The site to be covered on the antitoxin SocA-like Panacea domain-containing protein is largely helical and chemically mixed. Aliphatic and aromatic side chains lie among serines, a histidine and charged groups, so a binder has to bury the greasy surface without stranding the polar atoms beside it. All structures and outcomes here are computed, and none has been measured.

Target sequence: MCKFSEYTKQKLGNTIVYIARKKSNLSKTQLLILLYLMEERMALKYHIPFIGIPFEVWQIGPVAKDVFVDLSDSQYLLKKFVKTDFKDDGTFIEAIADFDDNEFSECEIEMMDEILAKYGNMTASDLVSETHKEGTLWYIGQQYVLDYWRHSINMNATIPTSKLTLQKK

Starting minibinder, 81 residues: GEEITAEELADNLEVKIQVLASAQANGEDVTEPVEEVIEAIKEVIRKLAESGDETDGELESIYLILSEAYSALEEVKEALQ

Predicted complex (target, then binder):
């Protein structure tokens, strides 16, 4: 068994199938950001996780590391749900299973439909733009993490406080 | 004049990462290299937010460089603990 429970694996895989069957020419970047937006929506609206997969600090884009790696390599996690097509202009995702709603509430399906209605026709570049704009949850989180690192370094160095407060902007 | 692209900003970020890694490997003060990496990250993020015409492959490359930058910062933080 991998680090994900069978429940999480089924929910992740079927979420990706749901997206891929509703959107043609789905790129890896589009998929990864749509997954983030779905997780974000449940957290903001209902204060509970959707799939509950982690978004790692080292991938401060809205991209889950484990999904990124699986789609870039041997597909250890997702092999029965999707296949990848590596083209010159990117990586593209195609569903190879039917959507199974066993692990989904009506609320979650409505949320997925809302996300796809709002964001499903955006290009990868547009989705990246939407999630990196000032004021978004991801932007605020990124600034917090960057400020945390800056502060951590200054707590362990003799750098004058004035350098910390003078933003290069 | 033509605006600097997100990919060009990511290339600059990669240079800043190398400077940080060198300073760390040589036991030098990393404060200024860390600040430069942080500011370069913010420039890439700002450009990505402006909406553009990056291909999926270009975005993948930019995200890999961002991932390297955050890994380098985390490594510095761990070394100071």

The binder meets the target with helix 2, helix 3 and the loop between them. Each variant is made from the best design so far, called the parent, and compared with it. Replacements are always in the binder.

## Variant 1: I38E

Bearing the I38E replacement, the binder is predicted to bind the target less strongly. In the parent, I38 on helix 2 rests against target L146 and R150. The variant cannot be placed reliably, so its contacts are unknown. Glutamate might seem a good partner for arginine, but the cost of burying a charge beside leucine probably outweighs that attraction.

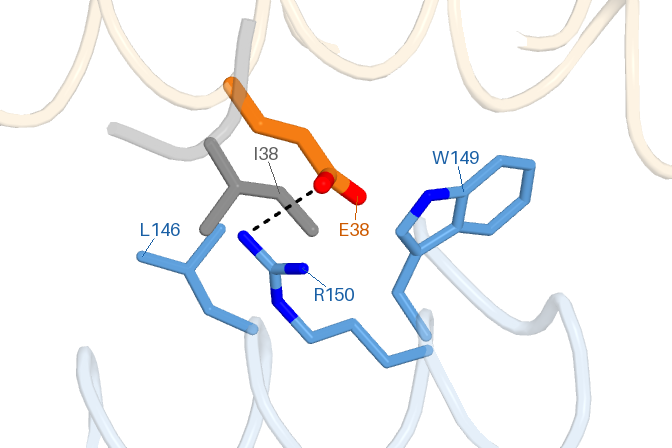
I38E, with the old side chain gray, the new one orange, and target L146, W149 and R150 blue. Throughout, dashed lines are the polar contacts of just the one model drawn; some don't hold up in repeat predictions, and the text doesn't count them.

## Variant 2: I38R

Judged against the parent, the I38R variant's predicted hold on the target is far looser. Again no dependable binding geometry emerges. Arginine plausibly gives up isoleucine's fit against target L146 and adds repulsion from target R150.

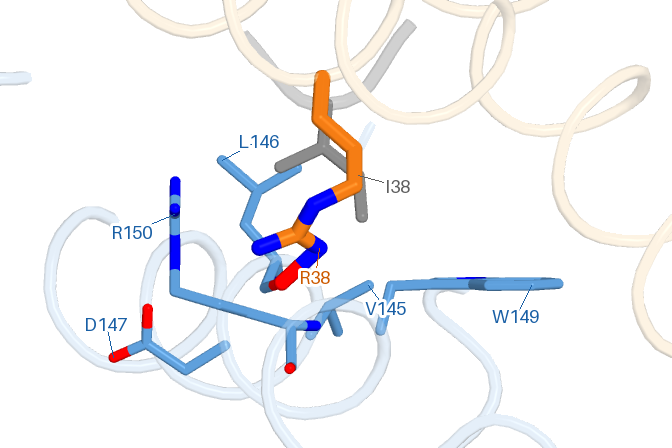
I38R beside target L146, D147, W149 and R150.

## Variant 3: E60L

If E60L goes ahead, the parent is expected to remain much the better binder. E60, on binder helix 3, lies against target K28 and hydrogen-bonds to target T91. Leucine's side chain cannot make that bond, a likely reason for the loss, although the variant's placement is too uncertain to confirm it.

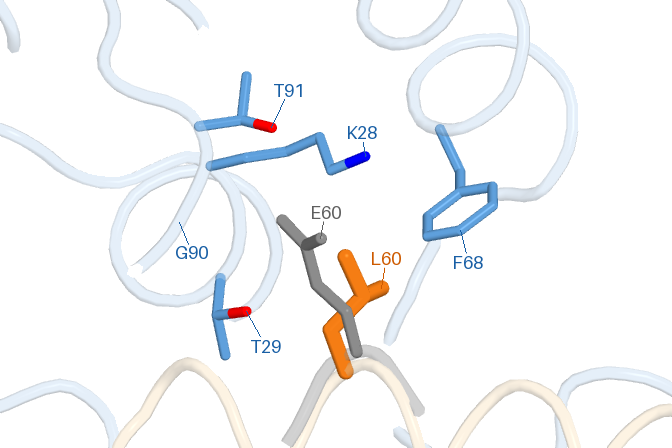
E60L overlaid on the parent's pose, near target K28, G90 and T91.

## Variant 4: K77L

The K77L variant's computed affinity is far lower than the parent's. K77, toward the end of binder helix 3, lies across target Y148 and W149. Leucine looks a natural match for those rings, yet the variant has no trustworthy placement, suggesting that hydrophobicity alone is insufficient here.

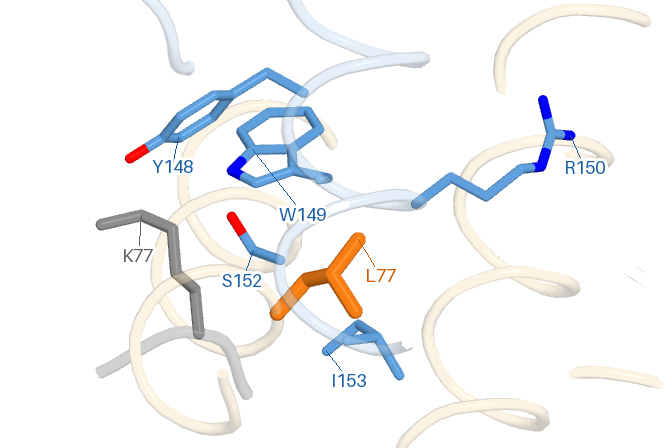
K77L overlaid on the parent's pose, near target Y148, W149 and S152.

## Variant 5: K77H

With K77H, the binder is predicted to bind more strongly. Histidine keeps lysine's contacts with target Y148 and W149 and adds a hydrogen bond to target S152. Its flat, polar ring seems to satisfy both the aromatic neighbours and the hydroxyl, which leucine could not. K77H is carried forward.

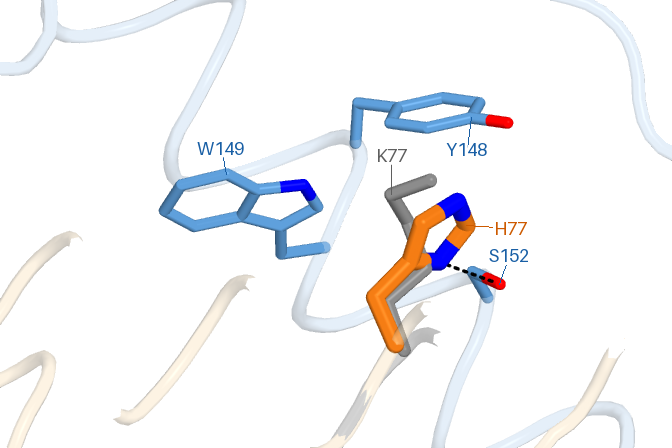
K77H among target Y148, W149 and S152.

## Variant 6: A49R and Y70H

Against the new parent, the modelled hold of the variant with A49R and Y70H is far looser. A49, on binder helix 2, makes a backbone hydrogen bond to target S129 and sits against H132 and K133. Y70, on binder helix 3, touches target W58, Q59, Q142, L146 and W149. No reliable complex emerges for the variant. Crowding at 49, a smaller ring at 70, or both could be responsible.

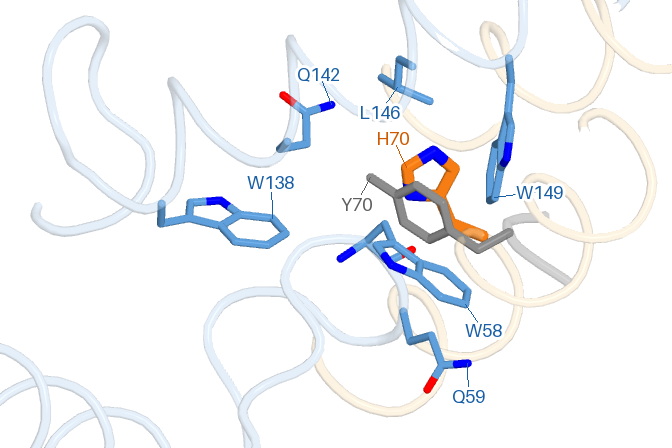
Y70H overlaid on the parent's pose, near target W58, Q142, L146 and W149.

## Variant 7: E35D

Once E35D is made, the parent is predicted to be outperformed. On binder helix 2, glutamate both leans on target R150 and forms a salt bridge with it, whereas aspartate keeps only the bridge. Elsewhere, binder E60 gains contact with target G90, while binder D56 loses that contact and its hydrogen bonds to target T29. A shorter side chain may sacrifice less freedom in pairing, but the contacts do not clearly explain the gain. E35D is kept.

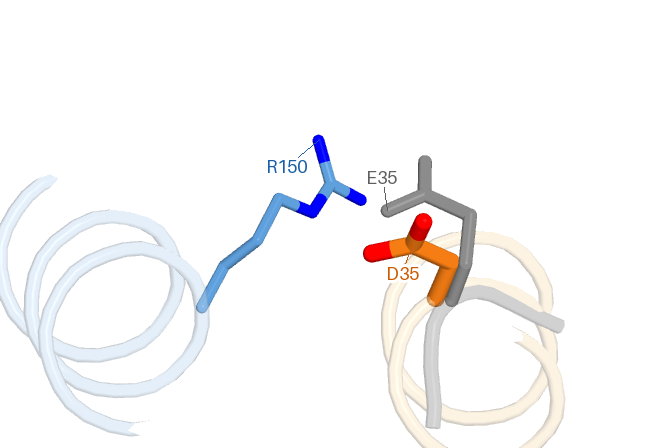
E35D next to target R150.

## Variant 8: E39R and Q81R

With E39R and Q81R, predicted affinity is far below the parent's. On binder helix 2, the salt bridge from E39 to target R150 gives way to two positive charges close together. At the binder's C terminus, Q81 only grazes target S152 and N156, and arginine finds no lasting partner. Among other shifts, binder I38 loses target L146. Repulsion is the likeliest cause, though neither replacement is tested alone.

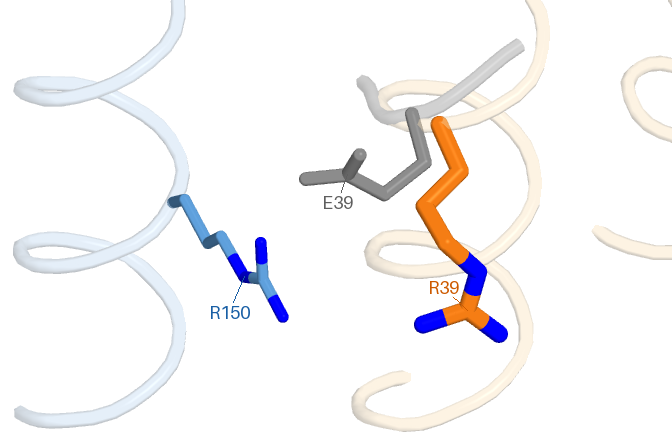
E39R next to target R150.

## Variant 9: A49G and E54L

Bearing A49G and E54L, the binder is predicted to bind more strongly. Glycine gives up alanine's backbone hydrogen bond to target S129 and only brushes S129, H132 and K133. In the binder's loop, E54 scarcely reaches target S125, whereas L54 bonds to it through the backbone. Binder I45 also shifts from target H132 to Y139.

Because the new bond uses the main chain, the benefit may come from how this end of the binder settles. Neither replacement can be credited separately, and both pass into the parent.

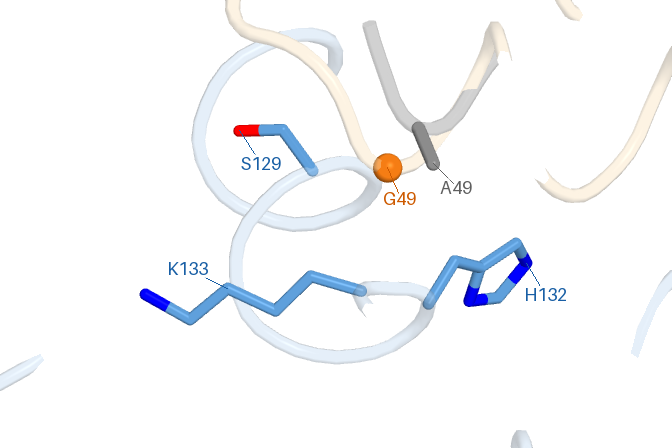
A49G beside target S129, H132 and K133.

## Variant 10: Y63F

Judged against the parent, the Y63F variant's computed hold is looser. Y63, on binder helix 3, nestles against target V128 and H132 and hydrogen-bonds to the histidine. Phenylalanine keeps both neighbours and adds target T29, but the bond disappears, as does binder I38's contact with target L146. The hydroxyl appears to be worth more than the added packing.

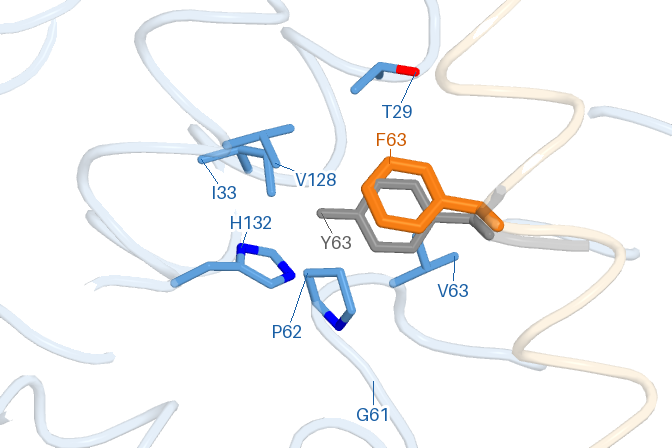
Y63F among target T29, V128 and H132.

## Variant 11: Y63T and A79F

If Y63T and A79F go ahead, the parent is expected to be by far the better binder. Threonine holds none of tyrosine's contacts with target V128 and H132, and binder E60 and Y70 lose packing too. Position 79, also on binder helix 3, makes no consistent target contact before or after. That points to the missing tyrosine, without excluding an indirect effect of A79F.

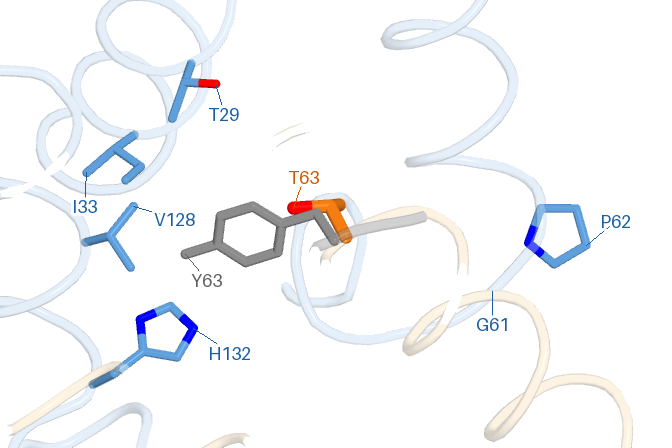
Y63T near target T29, V128 and H132.

## Variant 12: H77K

The H77K variant's modelled affinity is lower than the parent's. In this parent, binder H77 hydrogen-bonds to target S152 and touches I153, while the restored lysine contacts only target W149. The reversal agrees with variant 5 and supports the inference that the serine bond matters.

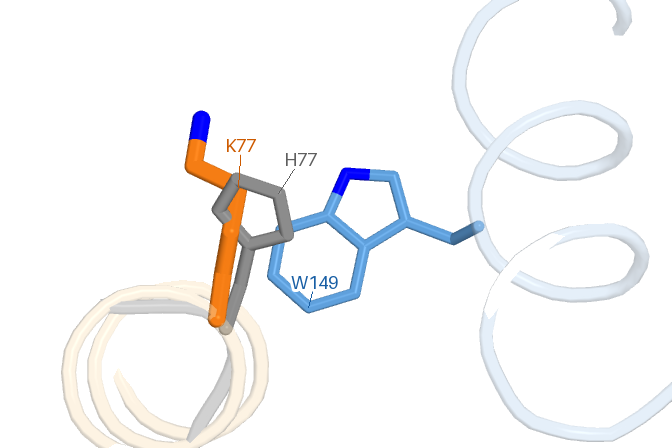
H77K beside target W149, with the parent overlaid on the variant's pose.

## Variant 13: Y63W

Carrying Y63W, the binder is predicted to bind far less strongly. Tryptophan keeps target V128 and reaches target T29, L32, I33 and V63, but loses both the packing and the hydrogen bond with target H132. Binder Y70 also parts from target W149. Touching more residues need not mean fitting better, and the larger ring may unseat helix 3.

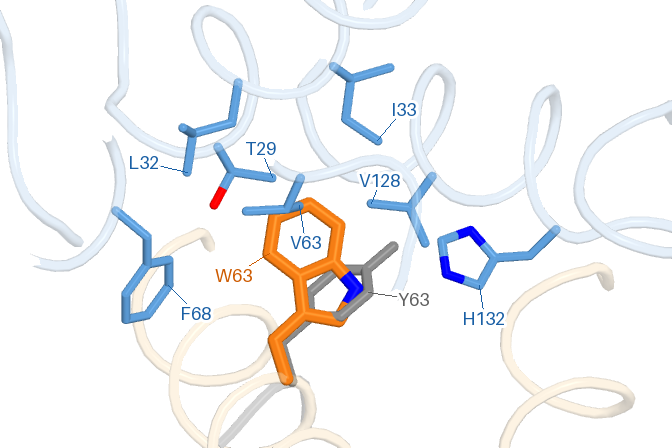
Y63W among target T29, L32, I33, V63, V128 and H132.

## Variant 14: I38M

Compared with the parent, the I38M variant has a far looser predicted hold. Methionine stays against target R150 but trades L146 for W149. Meanwhile binder Y70 loses target W149 and gains W58, and binder E60 loses packing against target T91. Since an uncharged replacement also fares poorly, isoleucine's compact, branched shape probably matters along with its hydrophobicity.

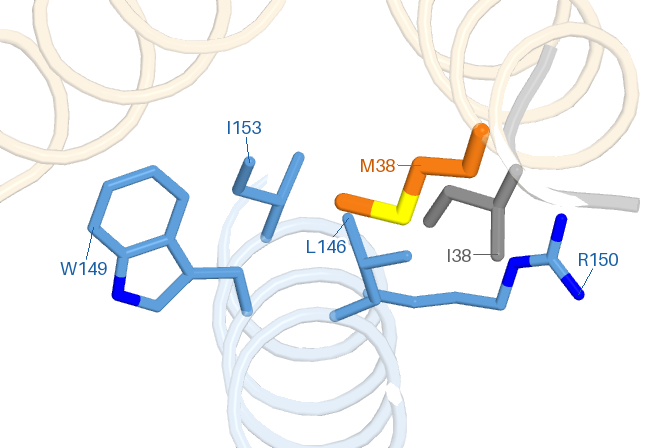
I38M beside target L146, W149 and R150.

## Variant 15: G49L

Should G49L be made, the parent is predicted to stay much the stronger binder. Where glycine makes little contact, leucine presses against target H132, K133 and Y139. However, binder I45 loses target Y139, binder L48 loses target H132, and binder L54 loses its bond to target S125. Bulk here seems to displace the neighbours, at a cost that new hydrogen bonds from binder D56 to target T29 and D89 do not repay.

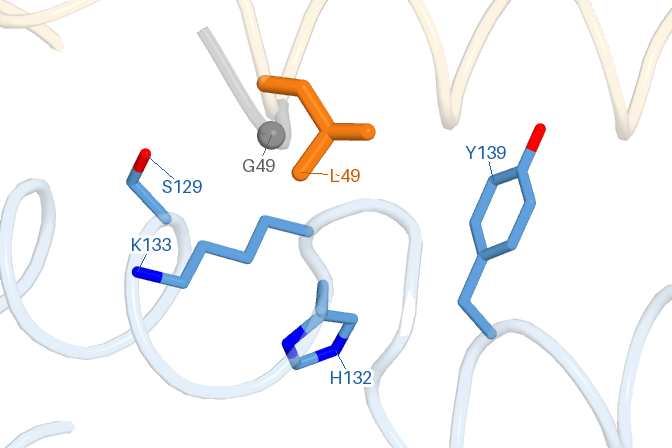
G49L among target S129, H132, K133 and Y139.

## Variant 16: G49S and Y70W

For the variant with G49S and Y70W, computed affinity is far lower than the parent's. Serine restores the backbone bond to target S129 and contacts H132 and K133. Tryptophan retains target I60, L146 and W149 and adds Q59 and V145, but forfeits tyrosine's contact and hydrogen bond with target Q142. Binder E60 also loses packing against target G90 and T91. These losses may explain the result, but the two replacements cannot be separated.

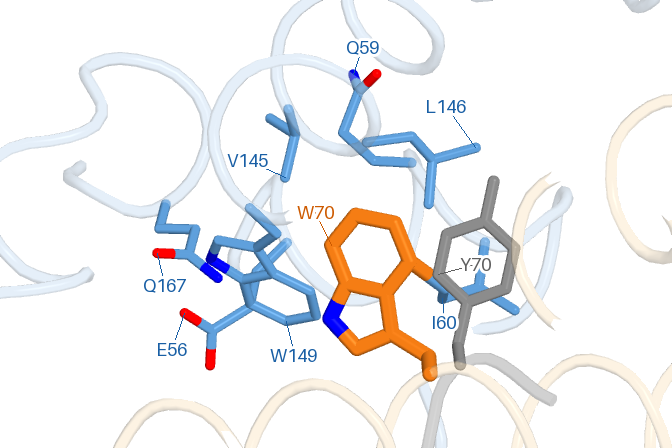
Y70W among target Q59, I60, V145, L146 and W149.

## Variant 17: H77Y and L80M

Bearing H77Y and L80M, the binder is predicted to bind less strongly. Tyrosine lies against target Y148, W149 and S152, but hydrogen-bonds to Y148 instead of S152 and lacks histidine's contact with I153. Methionine, at the end of binder helix 3, touches target I153 and N156 just as leucine does. The switched bond is a plausible cause, although L80M may contribute.

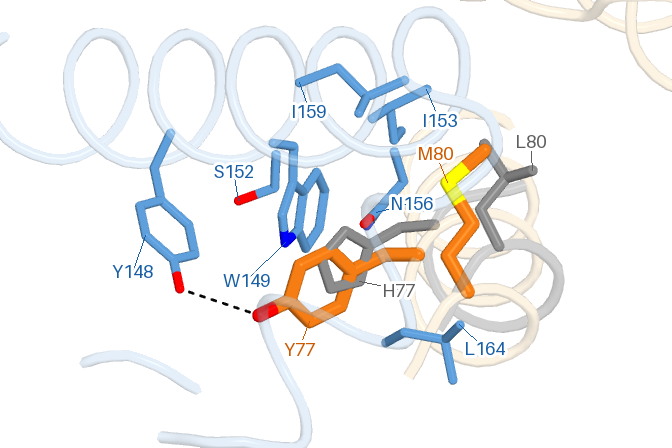
H77Y and L80M near target Y148, W149, S152, I153 and N156.

## The final design and what the target favors

The best design is variant 9, which carries E35D, A49G, E54L and K77H. It is predicted to bind far better than the start, with a confidently modelled interface.

Final sequence: GEEITAEELADNLEVKIQVLASAQANGEDVTEPVDEVIEAIKEVIRKLGESGDLTDGELESIYLILSEAYSALEEVHEALQ

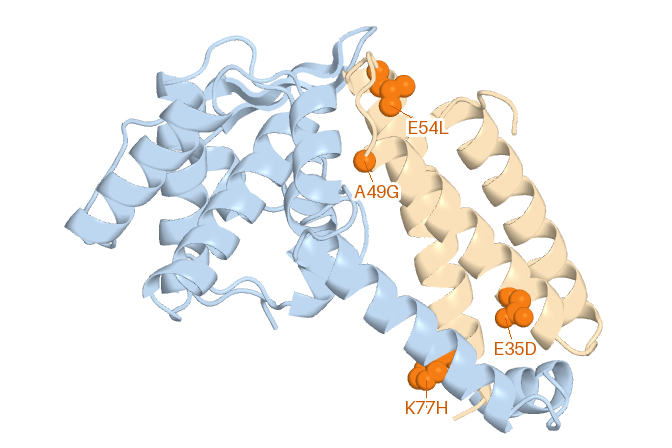
The final complex, with the target pale blue, the binder pale orange, and side chains that differ from the start as orange spheres.

The predictions favor a closely fitted hydrophobic face. Binder I38 and I41 cover target L146, binder Y70 and L73 cover target W149, and binder V34, V76 and L80 gather around target I153. Binder L48, L59 and Y63 meet target V128.

They also favor specific polar partners. Acids at binder positions 35 and 39 pair with target R150, with aspartate preferred at 35, and binder E60 bonds to target T91. The binder's Y63, Y70 and H77 combine ring packing with hydrogen bonds to target H132, Q142 and S152 respectively, although position 70 is never varied alone. Glycine at 49 and leucine at 54 are favored as a pair, with the loop backbone bonded to target S125.

The changes to avoid, on these predictions, are charge or methionine at binder position 38, more positive charge near target R150, bulk at binder position 49, and leucine in place of binder E60 or H77. At the ring positions, the predictions favor keeping the existing hydrogen bond over adding contact surface.